Client: What is the target, and where does the binder sit?

Consultant: It is a CENP-V/GFA domain-containing protein from Pleosporales, possibly just one domain of it. The site is mostly loops, with a few strand residues.

Client: The target sequence is MIGSCFCGKVAFSFNEATINNTVLCHCTNCKRITGSLFSTNISVSSSDFEVQGTPKTFSFDSGQGPVFEIFFCGECSCVLWKTTNAPALAKFTILQAGCLKDGCDEFLPDGEIFVGERCAWLKPLEGAQQSLGPFLRAEKAVQDA

My starting design, a 69-residue minibinder, is GMSEAEREYYRDTLEEALKALRRVESGKPDEEDEEADEEIDAFVESLSDEELMELLWEYGALAFIIKNQ

In silico complex, binder last:
């Protein structure tokens, strides 16, 4: 699969078989980083992740957690992916789904995280696991009977 | 600032992850061990909020990753 920034100067490719999960993240940091009311994060193995062009980076401490590094295009400002030193996530590259060239309709989010921070007018995605924290659990939402 | 609902959800997530890790490390991933599971539950309940979050960021993704290998 391939993706790019708006102007095309930064592009990436990855093997869709390495996708760990896709989540909507409602945390305040994701809102500020993307300028959206949530981010759509696709976590892929960093080992098969390839980059063309040179993104700029911005690093921040999440305040009471790990450090995140944001990768964005210096020409068009598009946020493309992030990484973190959190041990649970250190082997993944976390992509912004809006950067994918095609196939946004081909993936469904596995869940939503930090759902306590969801804007009140947004409704939970049907069939998606709802997590108050940063991680999904092994059980799927379809198991509610 | 952690709410009680958040604390309980974070404990449940960490407990699931630690049980999944133990089963993989034992080489018997399908074998239940009620006593070991109870020991993990007690350990997680003993954590301060700070300790809980530190371990959650270390281990909290494991159950999902193991399930979806």
């Amino acid at each position: 699969m391939i993706g790019s920034c708006f102007c095309g100067k930064v592009a990436f490719s990855f093997n869709e078989a390495t996708i760990n999960n896709t989540v909507l993240c409602h945390c305040t940091n994701c809102k500020r980083i993307t300028g959206s009311l949530f981010s759509t994060n696709i976590s892929v193995s960093s080992s098969d992740f390839e980059v063309q062009g040179t993104p700029k980076t911005f690093s921040f401490d999440s305040g009471q957690g790990p450090v995140f590094e944001i990768f964005f295009c210096g020409e068009c400002s598009c946020v493309l992916w992030k990484t973190t030193n959190a041990p649970a996530l250190a082997k993944f590259t976390i992509l912004q789904a809006g950067c994918l060239k095609d196939g946004c309709d081909e993936f469904l989010p596995d869940g939503e995280i930090f759902v306590g921070e969801r804007c009140a007018w947004l409704k939970p995605l049907e069939g998606a696991q709802q997590s108050l924290g940063p991680f999904l659990r092994a059980e799927k939402a379809v198991q509610d009977a | 600032g952690m709410s009680e609902a958040e604390r309980e959800y974070y404990r449940d997530t960490l407990e699931e992850a630690l049980k999944a890790l133990r089963r993989v490390e034992s080489g018997k991933p399908d074998e239940e061990d009620e006593e070991a599971d109870e020991e993990i539950d007690a350990f997680v309940e003993s954590l301060s909020d700070e300790e809980l979050m530190e371990l959650l960021w270390e281990y909290g993704a494991l159950a999902f990753i193991i399930k979806n290998q």

Consultant: Binder helices 1 and 3 meet the target's loop from L132 to A138, and helix 3 also reaches P66, A86 to A88, F92, N21 and D110. All structures and binding changes here are computed, not measured.

Client: I'll compare each mutant with the baseline, the best design so far. True or false: D12L, in helix 1, weakens predicted binding.

Consultant: False; it barely shifts. Aspartate only grazes the target's R137, and so does leucine, so little seems gained or lost. The baseline stays.

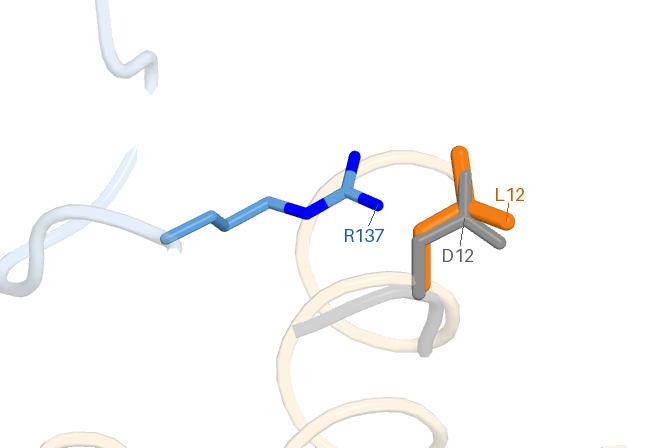
D12L beside target R137, with the old side chain gray, the new one orange and target residues blue. Dashes in these pictures mark polar contacts in a single prediction; a bond that most other predictions lack is treated as absent in the text.

Client: What's the verdict on W57I with A63Y, both in helix 3?

Consultant: Highly detrimental in the prediction, so both are dropped. Binder W57 lies against target P66, A86, P134 and F135 and shares a backbone hydrogen bond with A88, while binder A63 just brushes A138. The mutant has no reliable pose. Isoleucine probably cannot cover as much as the broad indole ring, but the added tyrosine may also hurt.

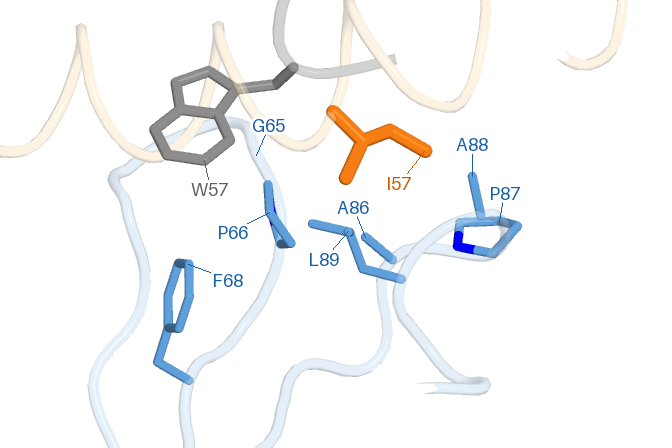
W57I among target P66, A86, P87 and A88.

Client: Does the design bind better with K67G, in helix 3?

Consultant: No, it is predicted to bind far worse. Lysine rests on the target's A138, and with glycine the complex becomes uncertain. Glycine removes that side chain and tends to loosen helices; either could matter.

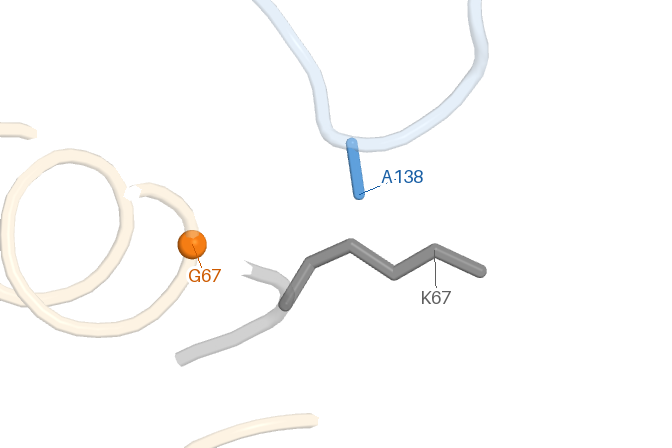
K67G near target A138, overlaid on the baseline pose.

Client: Does the mutant with D12E in helix 1 and L56Y in helix 3 outperform the baseline?

Consultant: No, it is expected to underperform badly. Binder D12 hardly reaches target R137, whereas L56 sits against P134 and F135. No dependable pose emerges. Tyrosine may be too bulky there, though the pair doesn't separate the edits.

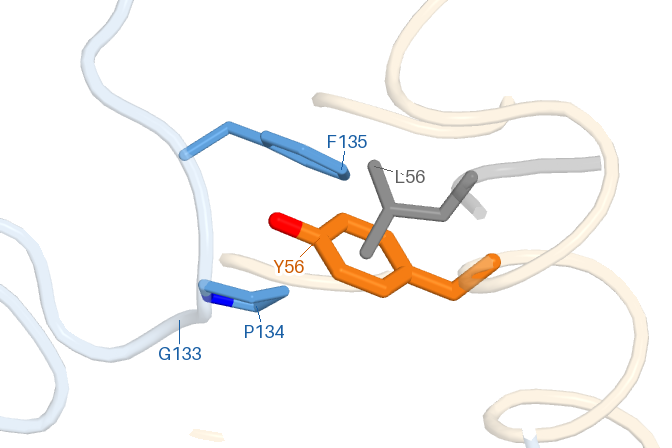
L56Y beside target G133, P134 and F135.

Client: Would you estimate that K67L improves, impairs or maintains binding?

Consultant: It likely impairs it severely. Leucine suits a helix and could in principle cover target A138, yet this mutant cannot be placed with confidence. Taken with glycine, that suggests lysine's reach or charged tip matters.

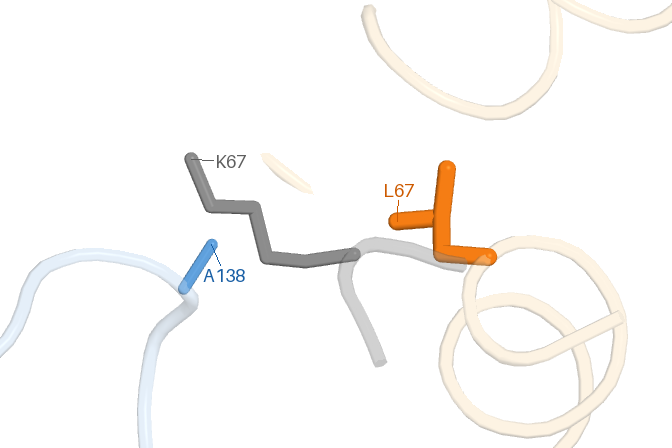
K67L next to target A138, shown on the baseline pose.

Client: True or false: A63E weakens predicted binding.

Consultant: True, and greatly. Alanine makes only glancing contact with target A138, and glutamate leaves the pose unresolved. That faint contact explains little; perhaps there is no room for a larger, charged group.

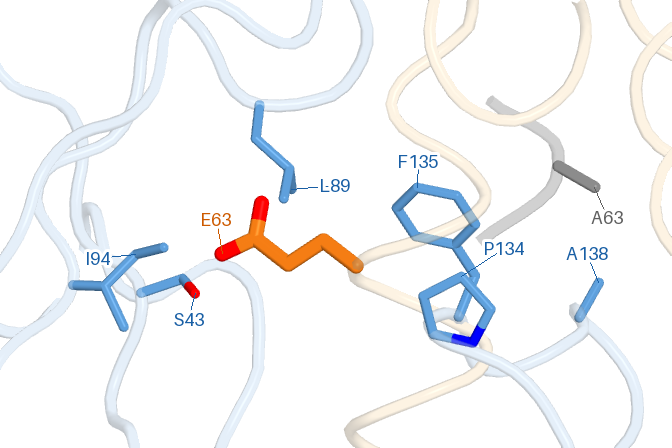
A63E with target L89, F135 and A138, overlaid on the baseline pose.

Client: And the verdict on F64W, in helix 3?

Consultant: Beneficial, as modelled, and it becomes the baseline. Tryptophan keeps phenylalanine's packing against target N21, D110 and L136 and adds a hydrogen bond to the backbone of N20. Its ring NH offers a donor that phenylalanine lacks, which plausibly explains the gain. Elsewhere, binder Y9 gains a hydrogen bond to target Q129, and binder A61 settles against A88.

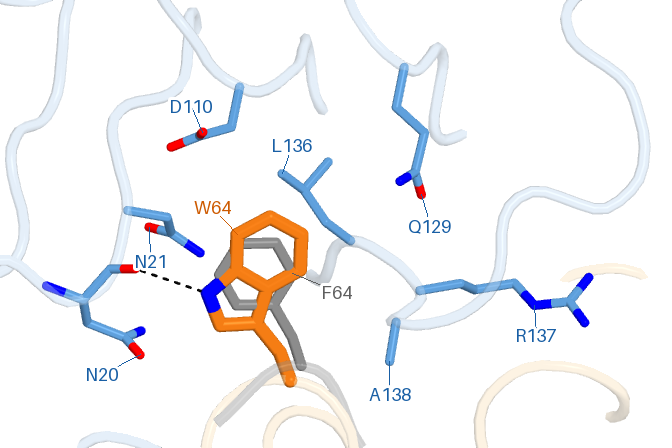
F64W among target N20, N21, D110 and L136.

Client: Is binding better with E16N in helix 1 and A61M in helix 3?

Consultant: No, the prediction is much worse. Binder E16 lies along target R137 and A138 and hydrogen-bonds to the backbone of A138 and E139; A61 nestles against A88 and F135. The mutant finds no convincing pose. Asparagine might fall short of that backbone, or methionine might crowd alanine's spot.

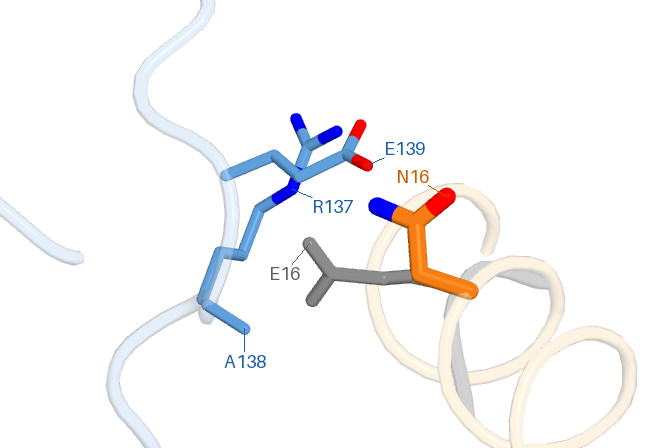
E16N beside target R137, A138 and E139, shown on the baseline pose.

Client: Does E6D in helix 1, with E58D in helix 3, beat the baseline?

Consultant: No, it falls far behind in the model. Binder E6 leans on target L132, and E58 on P87. Both edits keep the charge, yet the pose becomes unreliable. Aspartate's shorter reach or poorer fit in helices could be responsible, at either position.

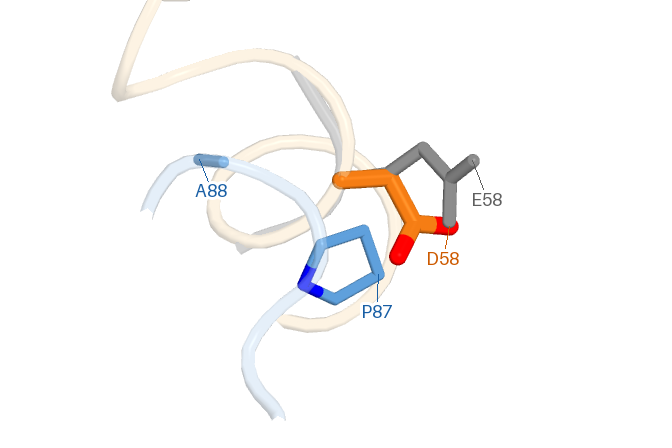
E58D near target P87 and A88, overlaid on the baseline pose.

Client: What's your estimate for Y10W, in helix 1?

Consultant: It likely impairs binding heavily. Tyrosine lies against the target's G133, and tryptophan yields no trustworthy placement. Since glycine has no side chain, the ring meets the loop's backbone, where a wider one may not fit.

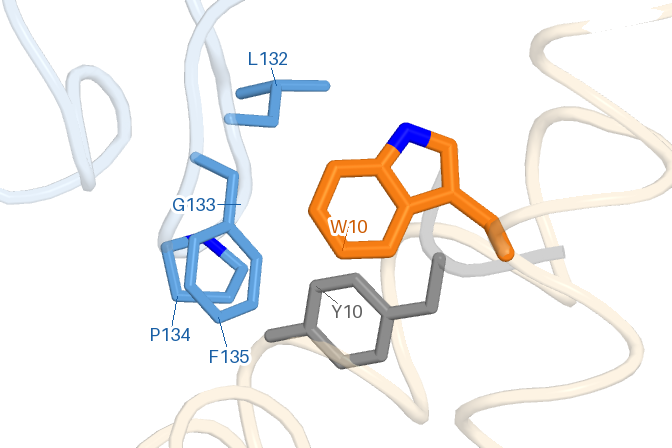
Y10W beside target L132, G133, P134 and F135.

Client: True or false: Y9S, in helix 1, makes a weaker binder.

Consultant: True, a far weaker one by prediction. Tyrosine spans target S131, L132 and R137 and hydrogen-bonds to Q129. With serine, no clear binding mode appears. It keeps a hydroxyl, but presumably lacks the reach and surface that the ring supplies.

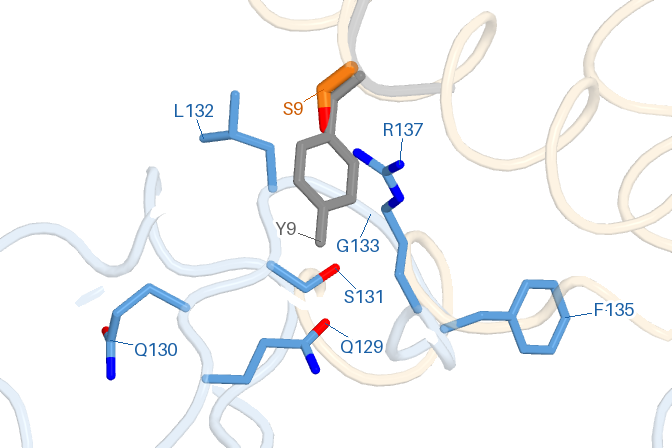
Y9S with target Q129, S131, L132 and R137, shown on the baseline pose.

Client: What verdict does G60L get, in helix 3?

Consultant: Strongly detrimental, as computed. Glycine only skims target A88 and F135, and leucine leaves the docking in doubt. Having no side chain here may be what lets the helix lie close.

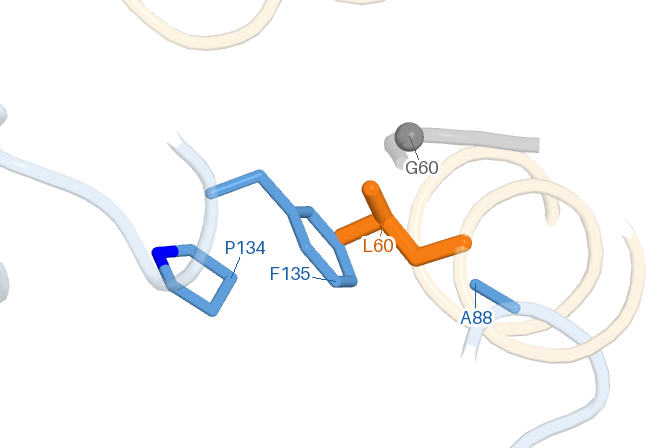
G60L near target A88, P134 and F135, overlaid on the baseline pose.

Client: Does it bind better with G60I and W64Q together?

Consultant: No, far worse is expected, and the pose is uncertain. Isoleucine adds bulk near target A88 and F135, while glutamine gives up the ring that covers N21, D110 and L136 and bonds to N20. Either could be costly.

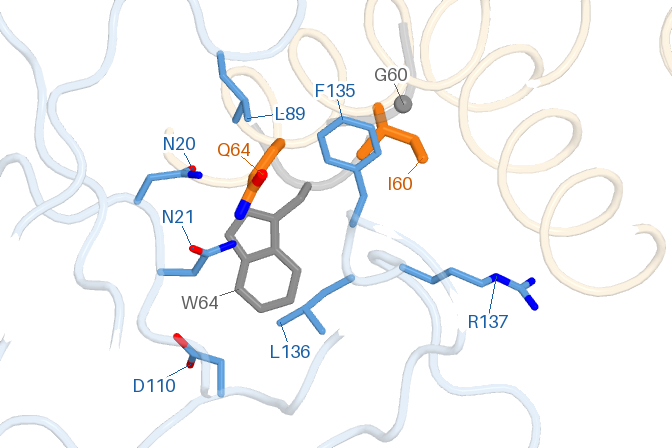
W64Q and G60I with target N20, N21, F135 and L136, shown on the baseline pose.

Client: Does the E6A and E58R mutant outperform the baseline?

Consultant: No, it is predicted to trail by a wide margin, with no settled pose. Alanine shortens the side chain touching target L132, and arginine reverses the charge beside P87. Both mutants that alter binder E6 fare poorly, but both also change position 58, so the cause stays open.

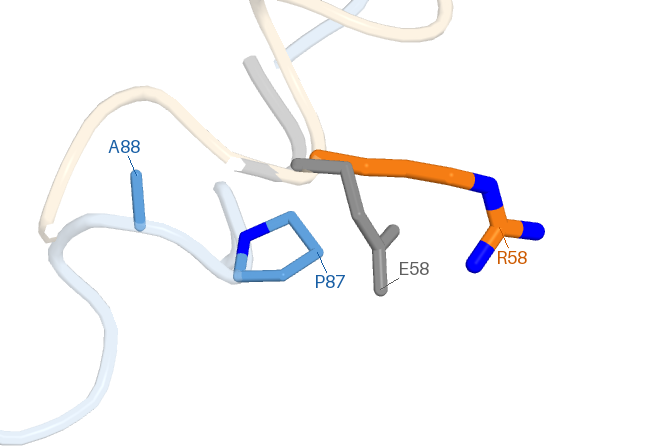
E58R beside target P87 and A88, overlaid on the baseline pose.

Client: Would L56I with E58K improve, impair or maintain binding?

Consultant: They likely improve it, and both join the baseline. Isoleucine keeps target F135 but lets go of P134. Lysine rests on P87 as glutamate does, so a negative charge appears unnecessary there. Helix 1 contacts shift too: binder Y9 moves its hydrogen bond from target Q129 to S131 and trades packing on S131 for G133 and P134, while binder T13 loses R137. That rearrangement may help, but neither edit can be credited alone.

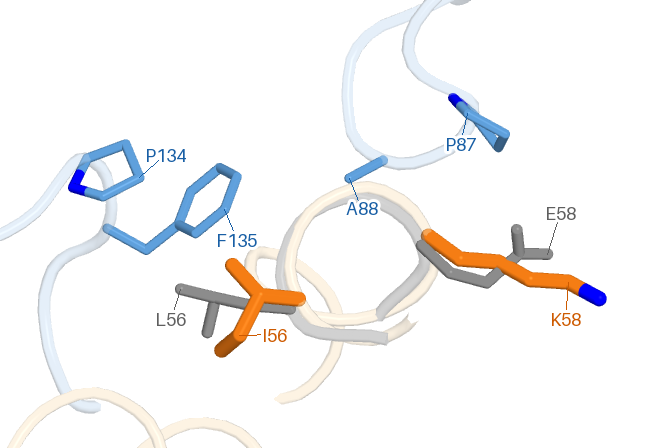
L56I and E58K with target P87, A88, P134 and F135.

Client: True or false: D12E with A61N weakens predicted binding.

Consultant: False, it strengthens it, and both carry forward. Glutamate, one carbon longer, forms a salt bridge with target R137, which aspartate scarcely reaches. Asparagine retains alanine's contact with A88 and F135 and adds a hydrogen bond to A88's backbone. Either may contribute. In hindsight, L56Y looks the likelier problem in the earlier mutant containing D12E.

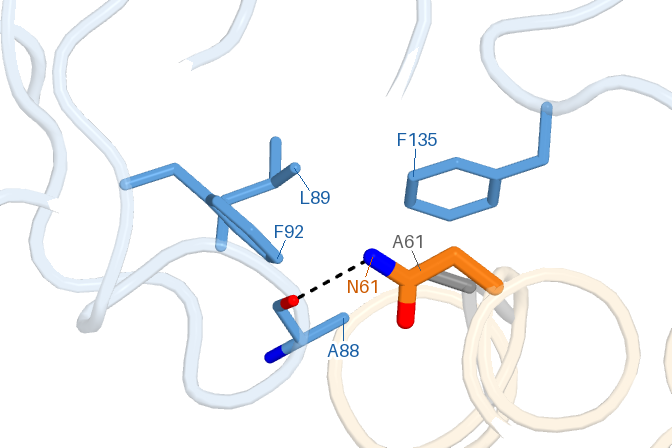
A61N among target A88, L89, F92 and F135.

Client: What's the verdict on W64N?

Consultant: Very detrimental in the model. Asparagine hydrogen-bonds to the backbone of target L136 and A138 and touches A138, but loses tryptophan's bond to N20 and its packing on N21, D110 and L136. Binder E16 also loses its salt bridge to target R137, and binder Y9 its bond to F135's backbone. The new hydrogen bonds apparently cannot replace a large aromatic surface.

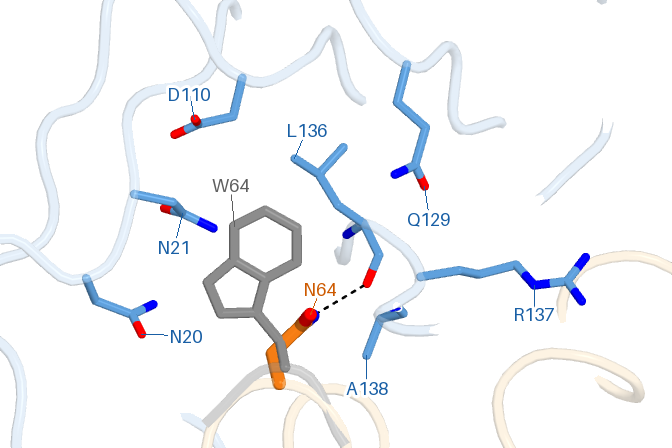
W64N with target N20, N21, D110, L136 and A138.

Client: Does the design bind better with Y9E?

Consultant: No, worse, as predicted. Tyrosine lies along target L132, G133 and P134, hydrogen-bonding to S131 and the backbone of F135. Glutamate only touches S131 and L132, and binder E16's salt bridge disappears. As with serine, the missing ring is a reasonable explanation.

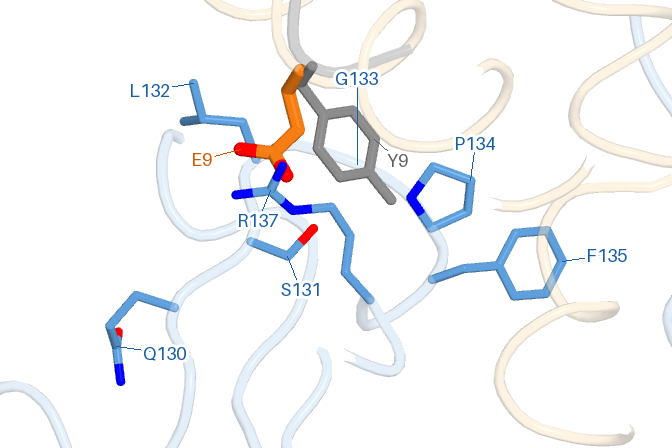
Y9E beside target S131, L132, G133, P134 and F135.

Client: Does E38A with E39A, in helix 2, outperform the baseline?

Consultant: No, it is expected to underperform. Neither position touches the target consistently, before or after, so direct contacts don't explain it. Binder Y9 does lose target G133 and its bond to F135's backbone while gaining S131 and R137, hinting at an indirect effect.

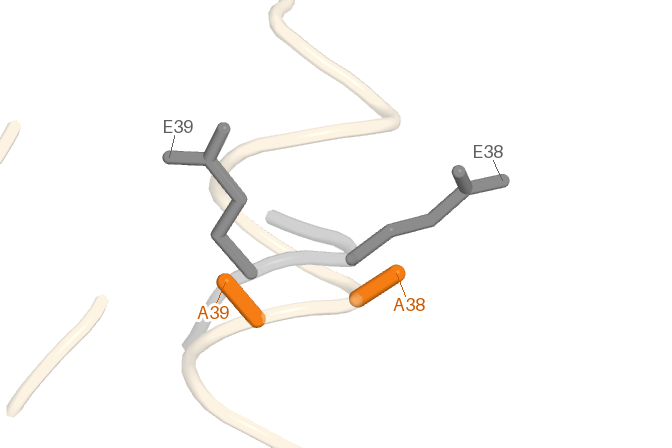
E38A and E39A, with no target residue close enough to be drawn.

Client: Which design is best overall?

Consultant: The one carrying D12E, L56I, E58K, A61N and F64W. Its modelled interface is confident, and its predicted binding is far better than the starting design's.

Its sequence is GMSEAEREYYRETLEEALKALRRVESGKPDEEDEEADEEIDAFVESLSDEELMELIWKYGNLAWIIKNQ

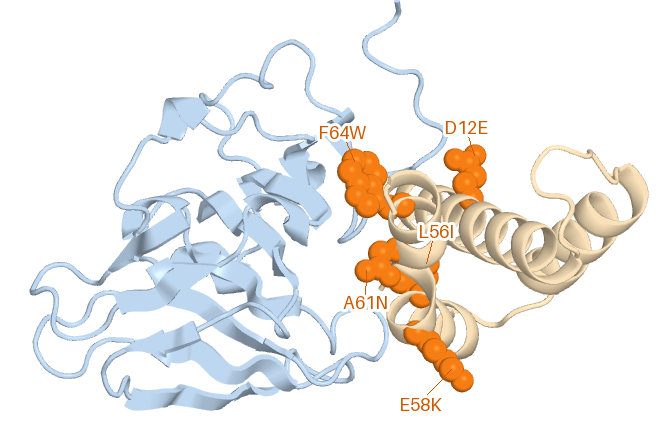
The final complex, with the target pale blue, the binder pale orange and side chains that differ from the start as orange spheres.

Client: So what does this target want from a binder?

Consultant: The predictions favor aromatic rings on its loops, supported by hydrogen bonds to exposed backbone. On helix 1, that means tyrosines at 9 and 10 along the target's S131 to F135 stretch, and glutamates at 12 and 16 pairing with R137.

On helix 3, they favor W57 against target P66, A86, P134 and F135, W64 covering N21, D110 and L136 while bonding to N20, and K67 at A138. The binder's I56 on target F135, K58 on P87 and N61 at A88 also suit the site, though each arrives in a pair of edits. Binder I65 covers target F92 but is never varied.

They argue against bulk at binder positions 60 and 63, tryptophan at 10, small or polar replacements for the rings at 9 and 64, and glycine or leucine at 67. Even away from the interface, replacing E38 and E39 together with alanine lowers predicted binding.